Q: The target is YqeC, a selenium-dependent hydroxylase accessory protein from Desulfovibrionales, possibly just one domain of it: MSLAQTMATALDLPDQGVLAIVGAGGKTSAMYRLARELVSQGRRVLCTTTTKIFLPTMDQGQLMLRASESQWLERCSQFSGDPKPLVLGEKQVGAKVLGLSPALIQELIHAQIFDWILVEADGARGLPLKAPAAHEPVIPQVSSHVLGMVGLKAVGQPLSKTWVFHSEIYAQLTGLALGAVISAQSVVQLVNHPLGLFKNSPVQAKKLLWLNQADDPQALVQGREIVHLVQGQKSWLQRIVLGTATGHPSVLEVGA

The starting design is a 63-residue minibinder: MSELIRIAAETLSDPESLRRVIRQLEQIAENYPGLSPEEMREVLMILIPDVLREEEEDDDDDN

Here is the predicted structure of the unmutated complex.
């Protein structure tokens, strides 16, 4: 039996904040799902990235390109915010939108135009799991929340470039050999490692774990094991959720 | 922490890279207060090579 919660409620998001989204396994879908939920609750929401994201569809949000706007902050302040979020990037490069620098995002945050700013803070090449490279993630230091995402489809698969972005770094951080089966325990090591899933998180930020792609029964079993192991070792995570960002319902279980 | 800063200062020649590493170590210590000195040293040993690769790449891009 599924819970009838929204992602925003399951993650205990307050009325306003800055959410950086890191990791893999559906970050862009989660960003737009959260944005839609927050807009439906009457919040003014901006989605952006510090890296690159695909062009949003018309249903996902209203695109604005900063490089095409002579007074971009004023244009943001005039955005109605209903029925969809503003998606702000620097400029279009091919099929993708180039993100904003952390300095521009800080300027945007200081302008206090939006109730929520959602920031995709690293890329994952569409893979379900990743480890962060040297410069990754690029998290705005004023972020109030960091959402770490793991795609459960990778658990049980071989540790390789097919399933894990930066698979060699994943091996280094977790101690798992390349080619070995990606275990729940290795995901726990990624979550807990200072250079792992929550790398570069601001000290004040609440850390939230979303275990995505949990709609397959075996993925759900592995996800429950990850929750159990994380909770048994550390209590610094504010929330752990098992879900499917594209599903109905999106939330399957909220960990303690 | 002073030992870790000393190791970083001996290895990293770029002052901005050094300041970034020091800030990262301080942030890690605050986020992960249960890490032992040995665990923090292991983190630094991963971080230094990553930073050095970045310094080499940045030296080639003046635009």
């Amino acid at each position: 039996m599924s819970l009838a919660q929204t992602m925003a409620t399951a993650l205990d998001l307050p009325d306003q904040g800055v959410l950086a989204i890191v990791g893999a396994g559906g970050k862009t879908s989660a960003m737009y799902r959260l944005a839609r939920e927050l807009v439906s609750q009457g919040r003014r929401v901006l989605c952006t990235t510090t890296t690159k994201i695909f062009l949003p569809t018309m249903d996902q949000g209203q695109l604005m390109l900063r490089a095409s706007e002579s007074q971009w902050l004023e244009r943001c302040s005039q955005f109605s915010g209903d029925p969809k979020p503003l998606v702000l990037g620097e400029k279009q490069v091919g099929a993708k939108v180039l993100g904003l620098s952390p300095a521009l995002i800080q300027e945007l945050i200081h302008a206090q135009i939006f109730d929520w700013i959602l920031v995709e803070a690293d890329g994952a090449r569409g893979l379900p799991l990743k480890a962060p490279a040297a410069h990754e993630p690029v998290i705005p230091q004023v972020s109030s929340h960091v959402l770490g995402m793991v795609g459960l489809k990778a658990v049980g698969q071989p540790l390789s470039k097919t399933w894990v972005f930066h698979s060699e770094i994943y091996a280094q951080l977790t101690g798992l050999a390349l080619g070995a089966v990606i275990s729940a325990q290795s995901v726990v090591q990624l979550v807990n490692h200072p250079l792992g899933l929550f790398k570069n998180s601001p000290v004040q930020a609440k850390k939230l774990l979303w275990l995505n792609q949990a709609d397959d029964p075996q993925a759900l079993v592995q996800g429950r094991e990850i929750v159990h192991l994380v909770q048994g070792q550390k209590s610094w995570l504010q929330r752990i959720v098992l879900g499917t960002a594209t599903g109905h319902p999106s939330v399957l279980e909220v960990g303690a | 922490m002073s030992e870790l800063i000393r190791i970083a200062a001996e290895t990293l020649s770029d002052p901005e890279s050094l300041r970034r590493v020091i800030r990262q170590l301080e942030q890690i210590a605050e986020n992960y207060p249960g890490l032992s000195p040995e665990e923090m040293r292991e983190v630094l040993m991963i971080l230094i090579p990553d930073v050095l690769r970045e310094e080499e790449e940045d030296d080639d891009d003046d635009n």

Where do they meet?

A: The binder's second helix lies along the target's P194, N200, S201 and V203, while its third helix reaches the target's A134, H135, Q172, L173 and L195. All structures and binding effects here are model predictions, so experiments might show something different.

Q: What does the binder mutation D50Q do?

A: Predicted binding is stronger, and this becomes the current lead. On the third helix, D50 rests against target A134; the longer, uncharged glutamine also reaches target I169, which may explain the gain. The pose shifts, and binder N31 loses its hydrogen bond to target K207.

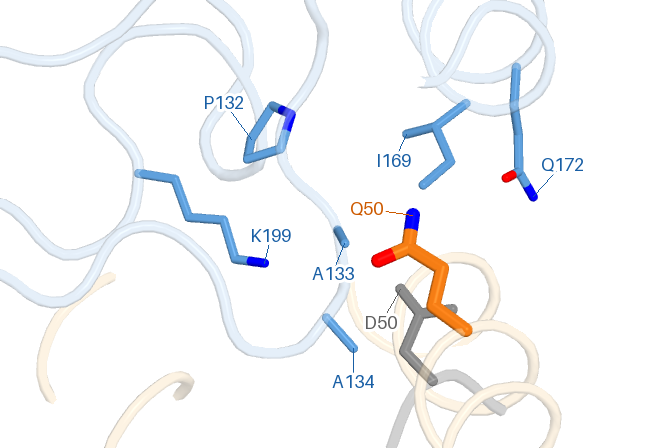
D50Q, with the old side chain gray, the new one orange, and target residues including A134 and I169 blue. In every panel, a dashed line is a polar contact in that particular model; the text goes by what most predictions agree on, which may be fewer bonds.

Q: How about Q24R with V43G?

A: That is a large predicted loss, so the current lead stays. Binder Q24 hydrogen-bonds to target N200, and V43 sits against target P194 and L195, but the variant cannot be placed reliably. Glycine removes a hydrophobic side chain and may loosen the helix, though either mutation could be responsible.

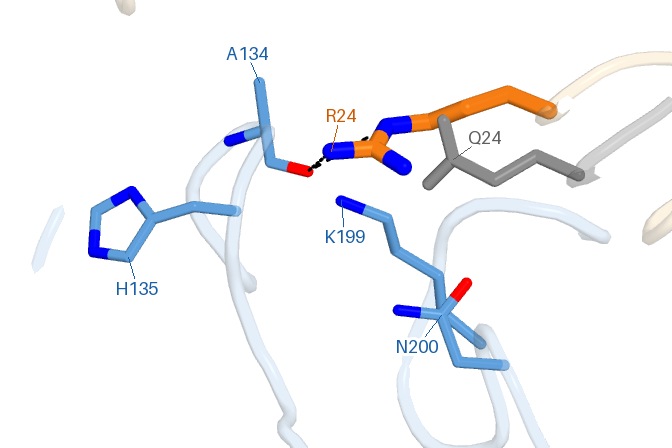
Q24R beside target A134, H135, K199 and N200.

Q: And I46K with V51A?

A: The modelled interface deteriorates sharply, and both are dropped. In the current lead, I46 contacts target L173 and L195; lysine contacts Q172 and L173 instead. Binder position 51 loses its faint touch on target A134. A charge may suit this leucine patch poorly, but the step does not isolate it.

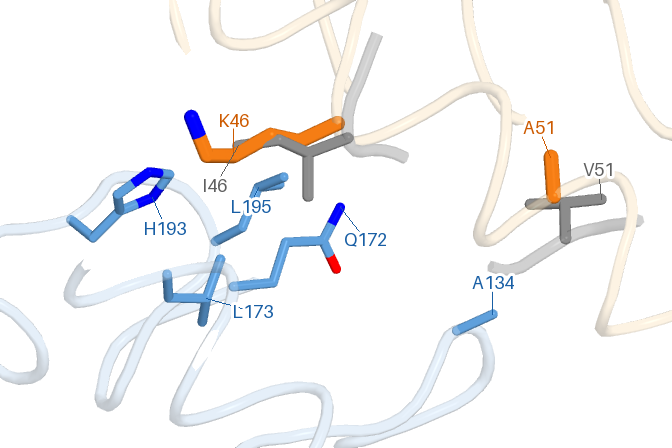
I46K and V51A with target A134, Q172, L173 and L195.

Q: What comes of I28T plus E54D?

A: Predicted binding is weaker, so neither is kept. Threonine still meets target P194. The shorter aspartate keeps a hydrogen bond to target H135 but loses glutamate's bonds to the backbone of A134 and H135. Binder Q27 and N31 also rearrange their contacts. Shorter reach, a more polar position 28, or both may matter.

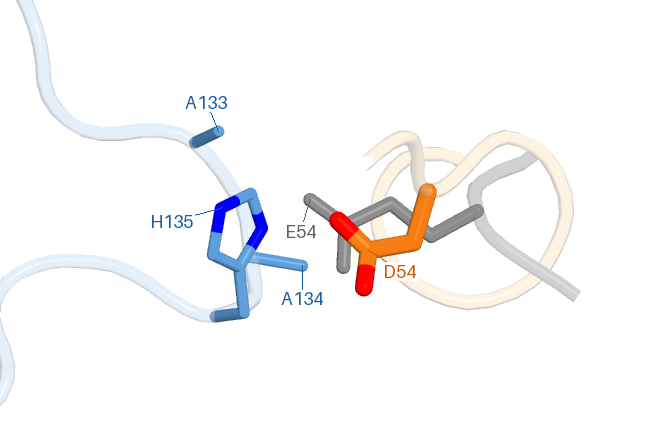
E54D next to target A133, A134 and H135.

Q: What about E30W with N31L, on the second helix?

A: The pair is expected to hurt badly and is discarded. Binder E30 and N31 lie against target V203, with N31 hydrogen-bonded to the backbone of target S201. Leucine's side chain cannot make that bond, but the variant has no dependable pose, leaving the cause open.

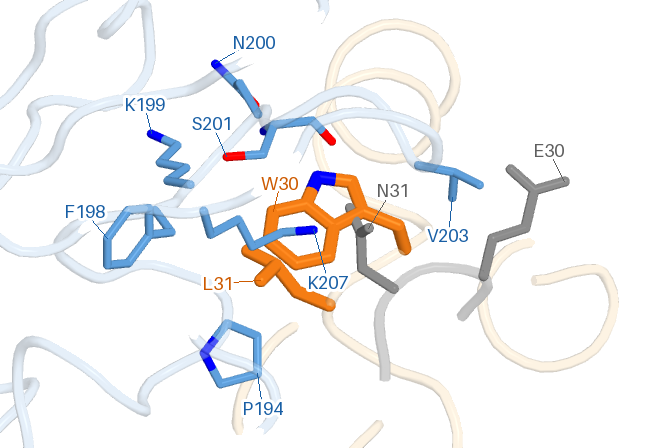
E30W and N31L laid onto the earlier pose, near target S201, V203 and K207.

Q: How does N31Q fare alone?

A: Predicted binding is far weaker, so asparagine stays. Glutamine only grazes target F198, S201 and K207, giving up the S201 hydrogen bond and the V203 contact. Since the amide is the same, side-chain length appears to be critical.

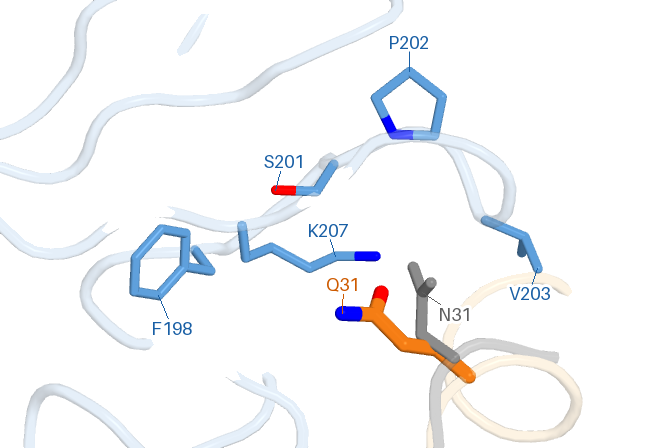
N31Q among target F198, S201, V203 and K207.

Q: And I28N together with E54A?

A: This is predicted to be strongly deleterious and is not kept. No trustworthy pose emerges. Asparagine makes the binder's partner for target P194 polar, while alanine removes the carboxylate that bonds to target A134 and H135. Either could be costly.

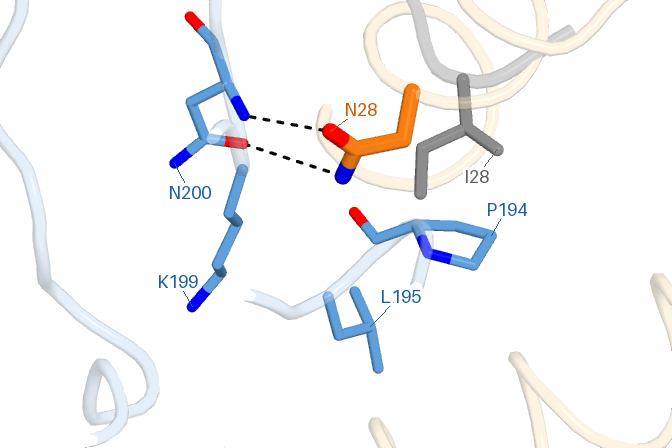
I28N near target P194, L195, K199 and N200.

Q: What does N63Q do at the binder's tail?

A: It is predicted to be neutral, and the current lead stands. N63 has no stable contact, whereas glutamine meets target A124 and R125 in a shifted pose. Contacts from a presumably flexible terminus may be worth little.

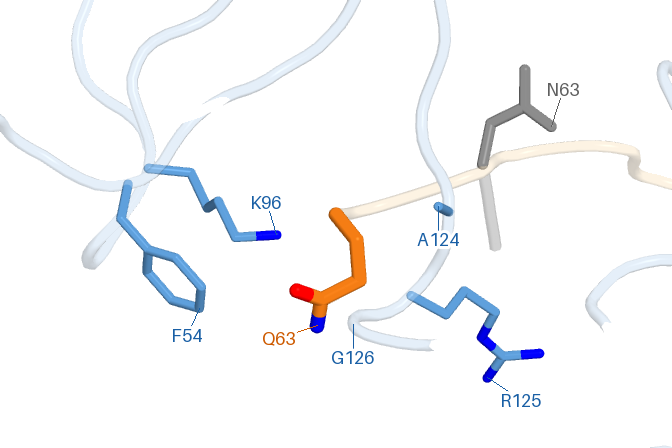
N63Q near target A124 and R125, with the old binder laid onto the new pose.

Q: And D62R, next door?

A: Predicted binding is about the same, so it is not adopted. D62 only brushes target R125, and arginine finds no lasting partner as the pose shifts. The charge here seems unimportant.

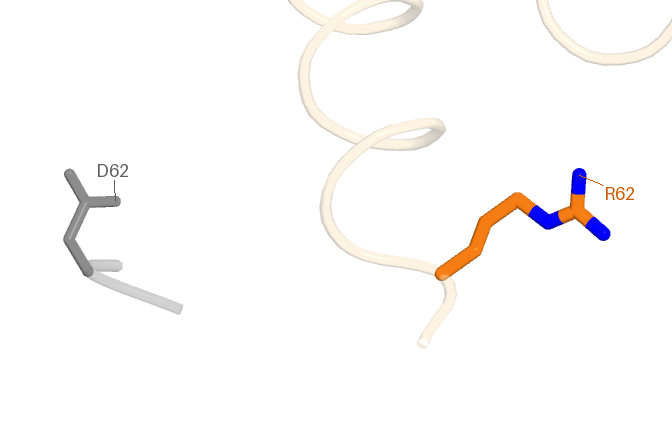
D62R, with the old binder laid onto the new pose and no target residue close enough to draw.

Q: What happens with N31V and D62W?

A: The result is a large predicted loss, and both are dropped. In a shifted pose, tryptophan lies against target K52 and K96, its backbone bonding to K96. Valine keeps the contact with target V203 but loses the S201 hydrogen bond. That echoes N31Q, although tryptophan's share is unknown.

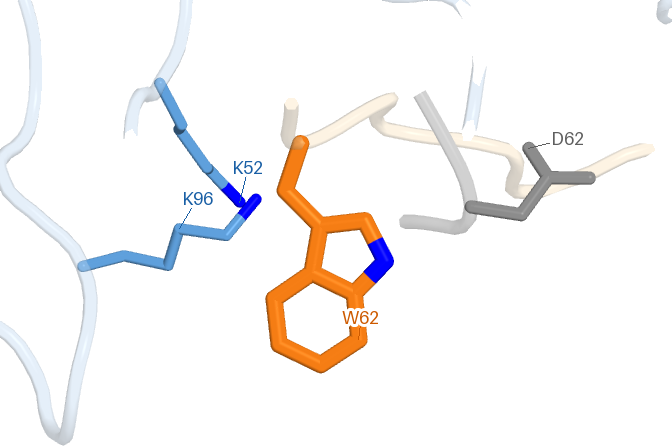
D62W by target K52 and K96, with the old binder laid onto the new pose.

Q: How about N63F?

A: The modelled interface is essentially as good as before, and N63 stays. Phenylalanine gives this unengaged position a contact with target R125, but as with glutamine, no predicted benefit follows.

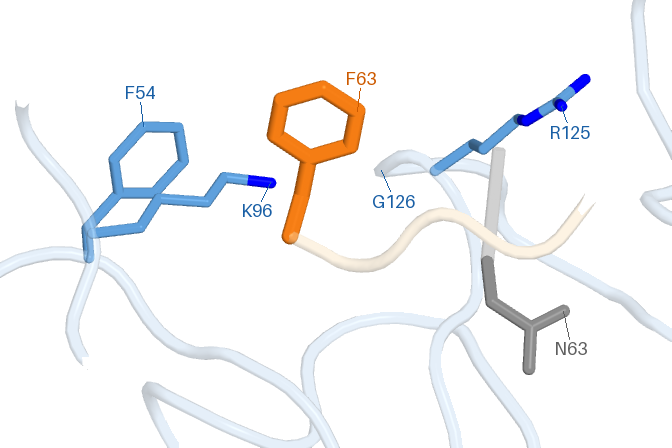
N63F near target K96 and R125, with the old binder laid onto the new pose.

Q: Back on the second helix, what does Q27R do?

A: It is expected to hurt, so glutamine remains. Q27 rests on target N200 and hydrogen-bonds to the backbone of target S201. Arginine bonds to N200 instead, through that residue's side chain and backbone, which apparently does not compensate.

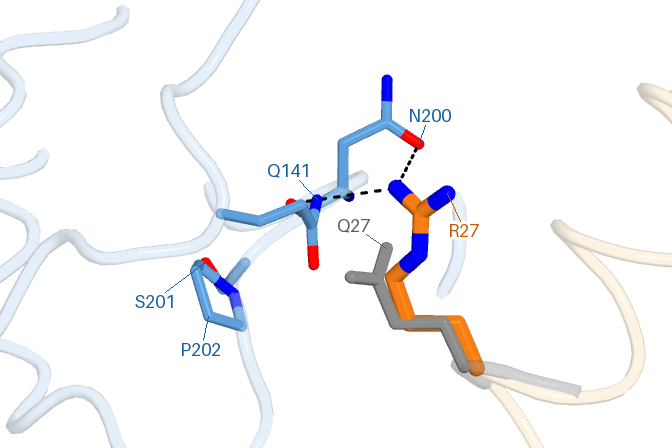
Q27R with target Q141, N200, S201 and P202.

Q: And V43I, on the third helix?

A: The modelled interface improves, making this the current lead. Like valine, isoleucine contacts target P194 and L195, and its extra carbon may fill that hydrophobic patch better. Binder I46 meanwhile loses contact with target L173.

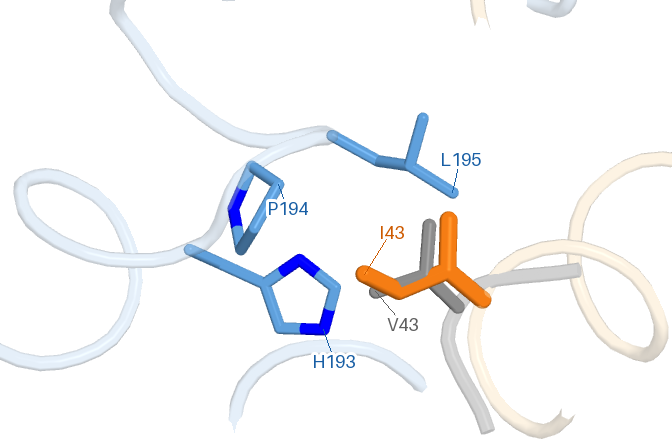
V43I beside target H193, P194 and L195.

Q: What about R20M with I46L?

A: Together they bring a predicted gain, and both join the current lead. R20 only skims target H135, while methionine settles against A134 and H135. Leucine keeps isoleucine's contact with target L195 but not Q172, and binder Q24 loses its hydrogen bond to target N200. Methionine's nonpolar contact is a plausible reason, but neither mutation is tested alone.

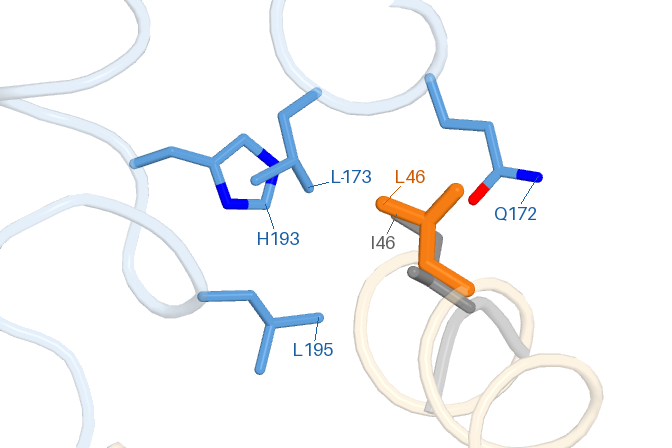
I46L with target Q172, L173, H193 and L195.

Q: How does E26R fare?

A: It is predicted to be neutral and is left out. Neither side chain steadily engages the target from this second-helix position. Binder L46 and L47 lose contact with target L195 and A134 respectively, at no evident cost.

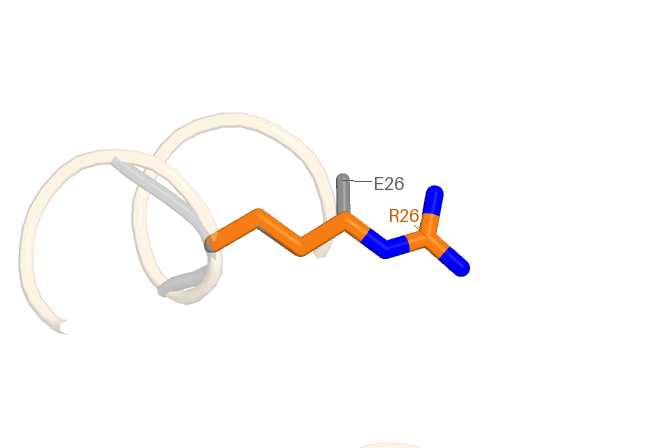
E26R, with no target residue close enough to draw.

Q: And Q24R with R53G?

A: Predicted binding is much weaker, so both are rejected. In the current lead, Q24 bonds to the backbone of target A134 and rests on N200; arginine merely grazes N200. Glycine removes R53's salt bridge to target E168. The pose shifts, and despite new contacts elsewhere, binder M20 and L47 leave target A134. Both steps containing Q24R fare badly, but each also puts glycine in a helix, so the blame is unresolved.

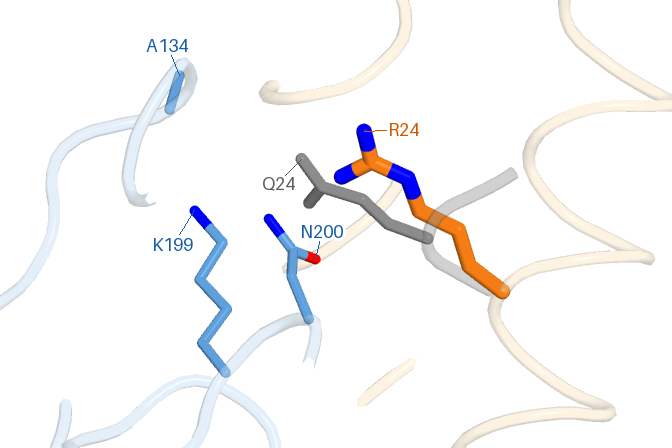
Q24R near target A134, K199 and N200.

Q: What does R53K do?

A: Predicted binding hardly changes, and arginine stays. Lysine preserves the salt bridge to target E168, suggesting that either positive side chain serves.

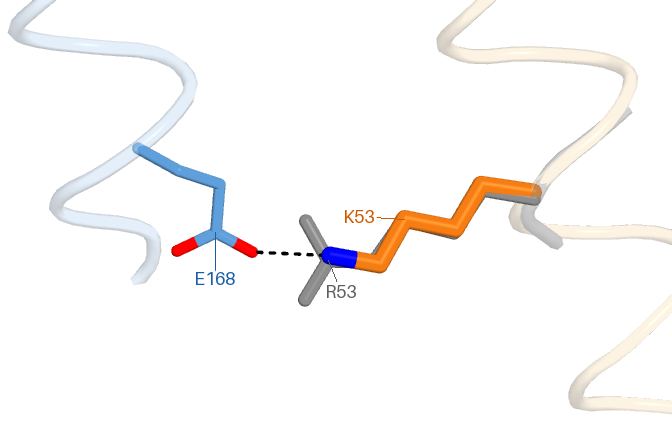
R53K beside target E168.

Q: And I28K?

A: The modelled interface deteriorates greatly, so isoleucine is retained. Lysine still touches target P194, but binder Q27 loses its contacts with target Q141 and N200, and binder Q24 switches its hydrogen bond from target A134 to N200. Binder D61 also nears the like-charged target E136. Together with the threonine and asparagine steps, this suggests that position 28 needs a hydrophobic side chain.

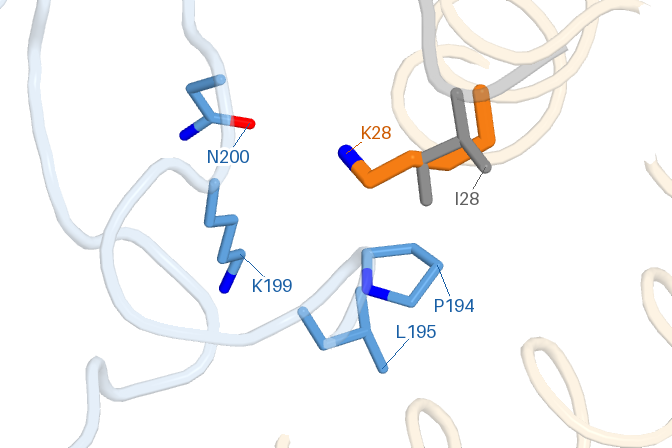
I28K with target P194, L195, K199 and N200.

Q: Which design comes out best overall?

A: The one carrying D50Q, V43I, R20M and I46L, with a confidently modelled interface and far stronger predicted binding than the start: MSELIRIAAETLSDPESLRMVIRQLEQIAENYPGLSPEEMREILMLLIPQVLREEEEDDDDDN

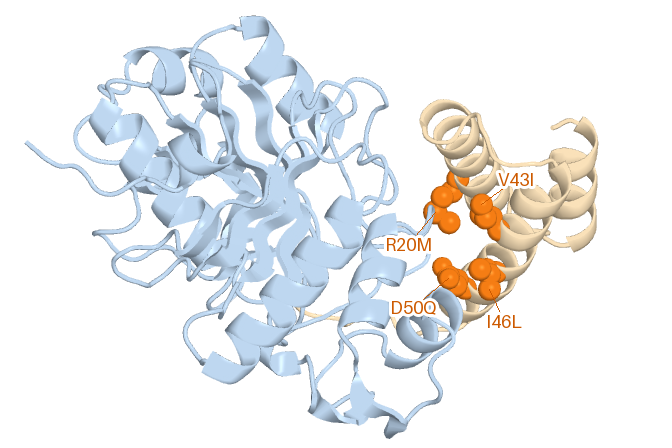
The whole final complex, with the target pale blue, the binder pale orange, and side chains that differ from the start as orange spheres.

Q: So what does this target want from a binder?

A: The predictions favor hydrophobic side chains against target P194 and L195, supplied by binder I28, I43, L46 and L47. Beside that patch, they favor amides of particular lengths, binder Q27 and N31, bonded to the backbone of target S201.

Around target A134 and H135, the favored design combines contacts from M20 and Q50 with hydrogen bonds from Q24 and E54, though only Q50 is tested alone. Either arginine or lysine at binder position 53 pairs with target E168.

The predictions argue against lysine at 28, arginine at 27 and replacing N31. With less certainty, since these come in pairs, they also disfavor lysine at 46, arginine at 24, a shorter side chain at 54 and glycine in the third helix. Single mutations at binder positions 26, 62 and 63 make little predicted difference, so the target-facing sides of the second and third helices appear to carry the interface.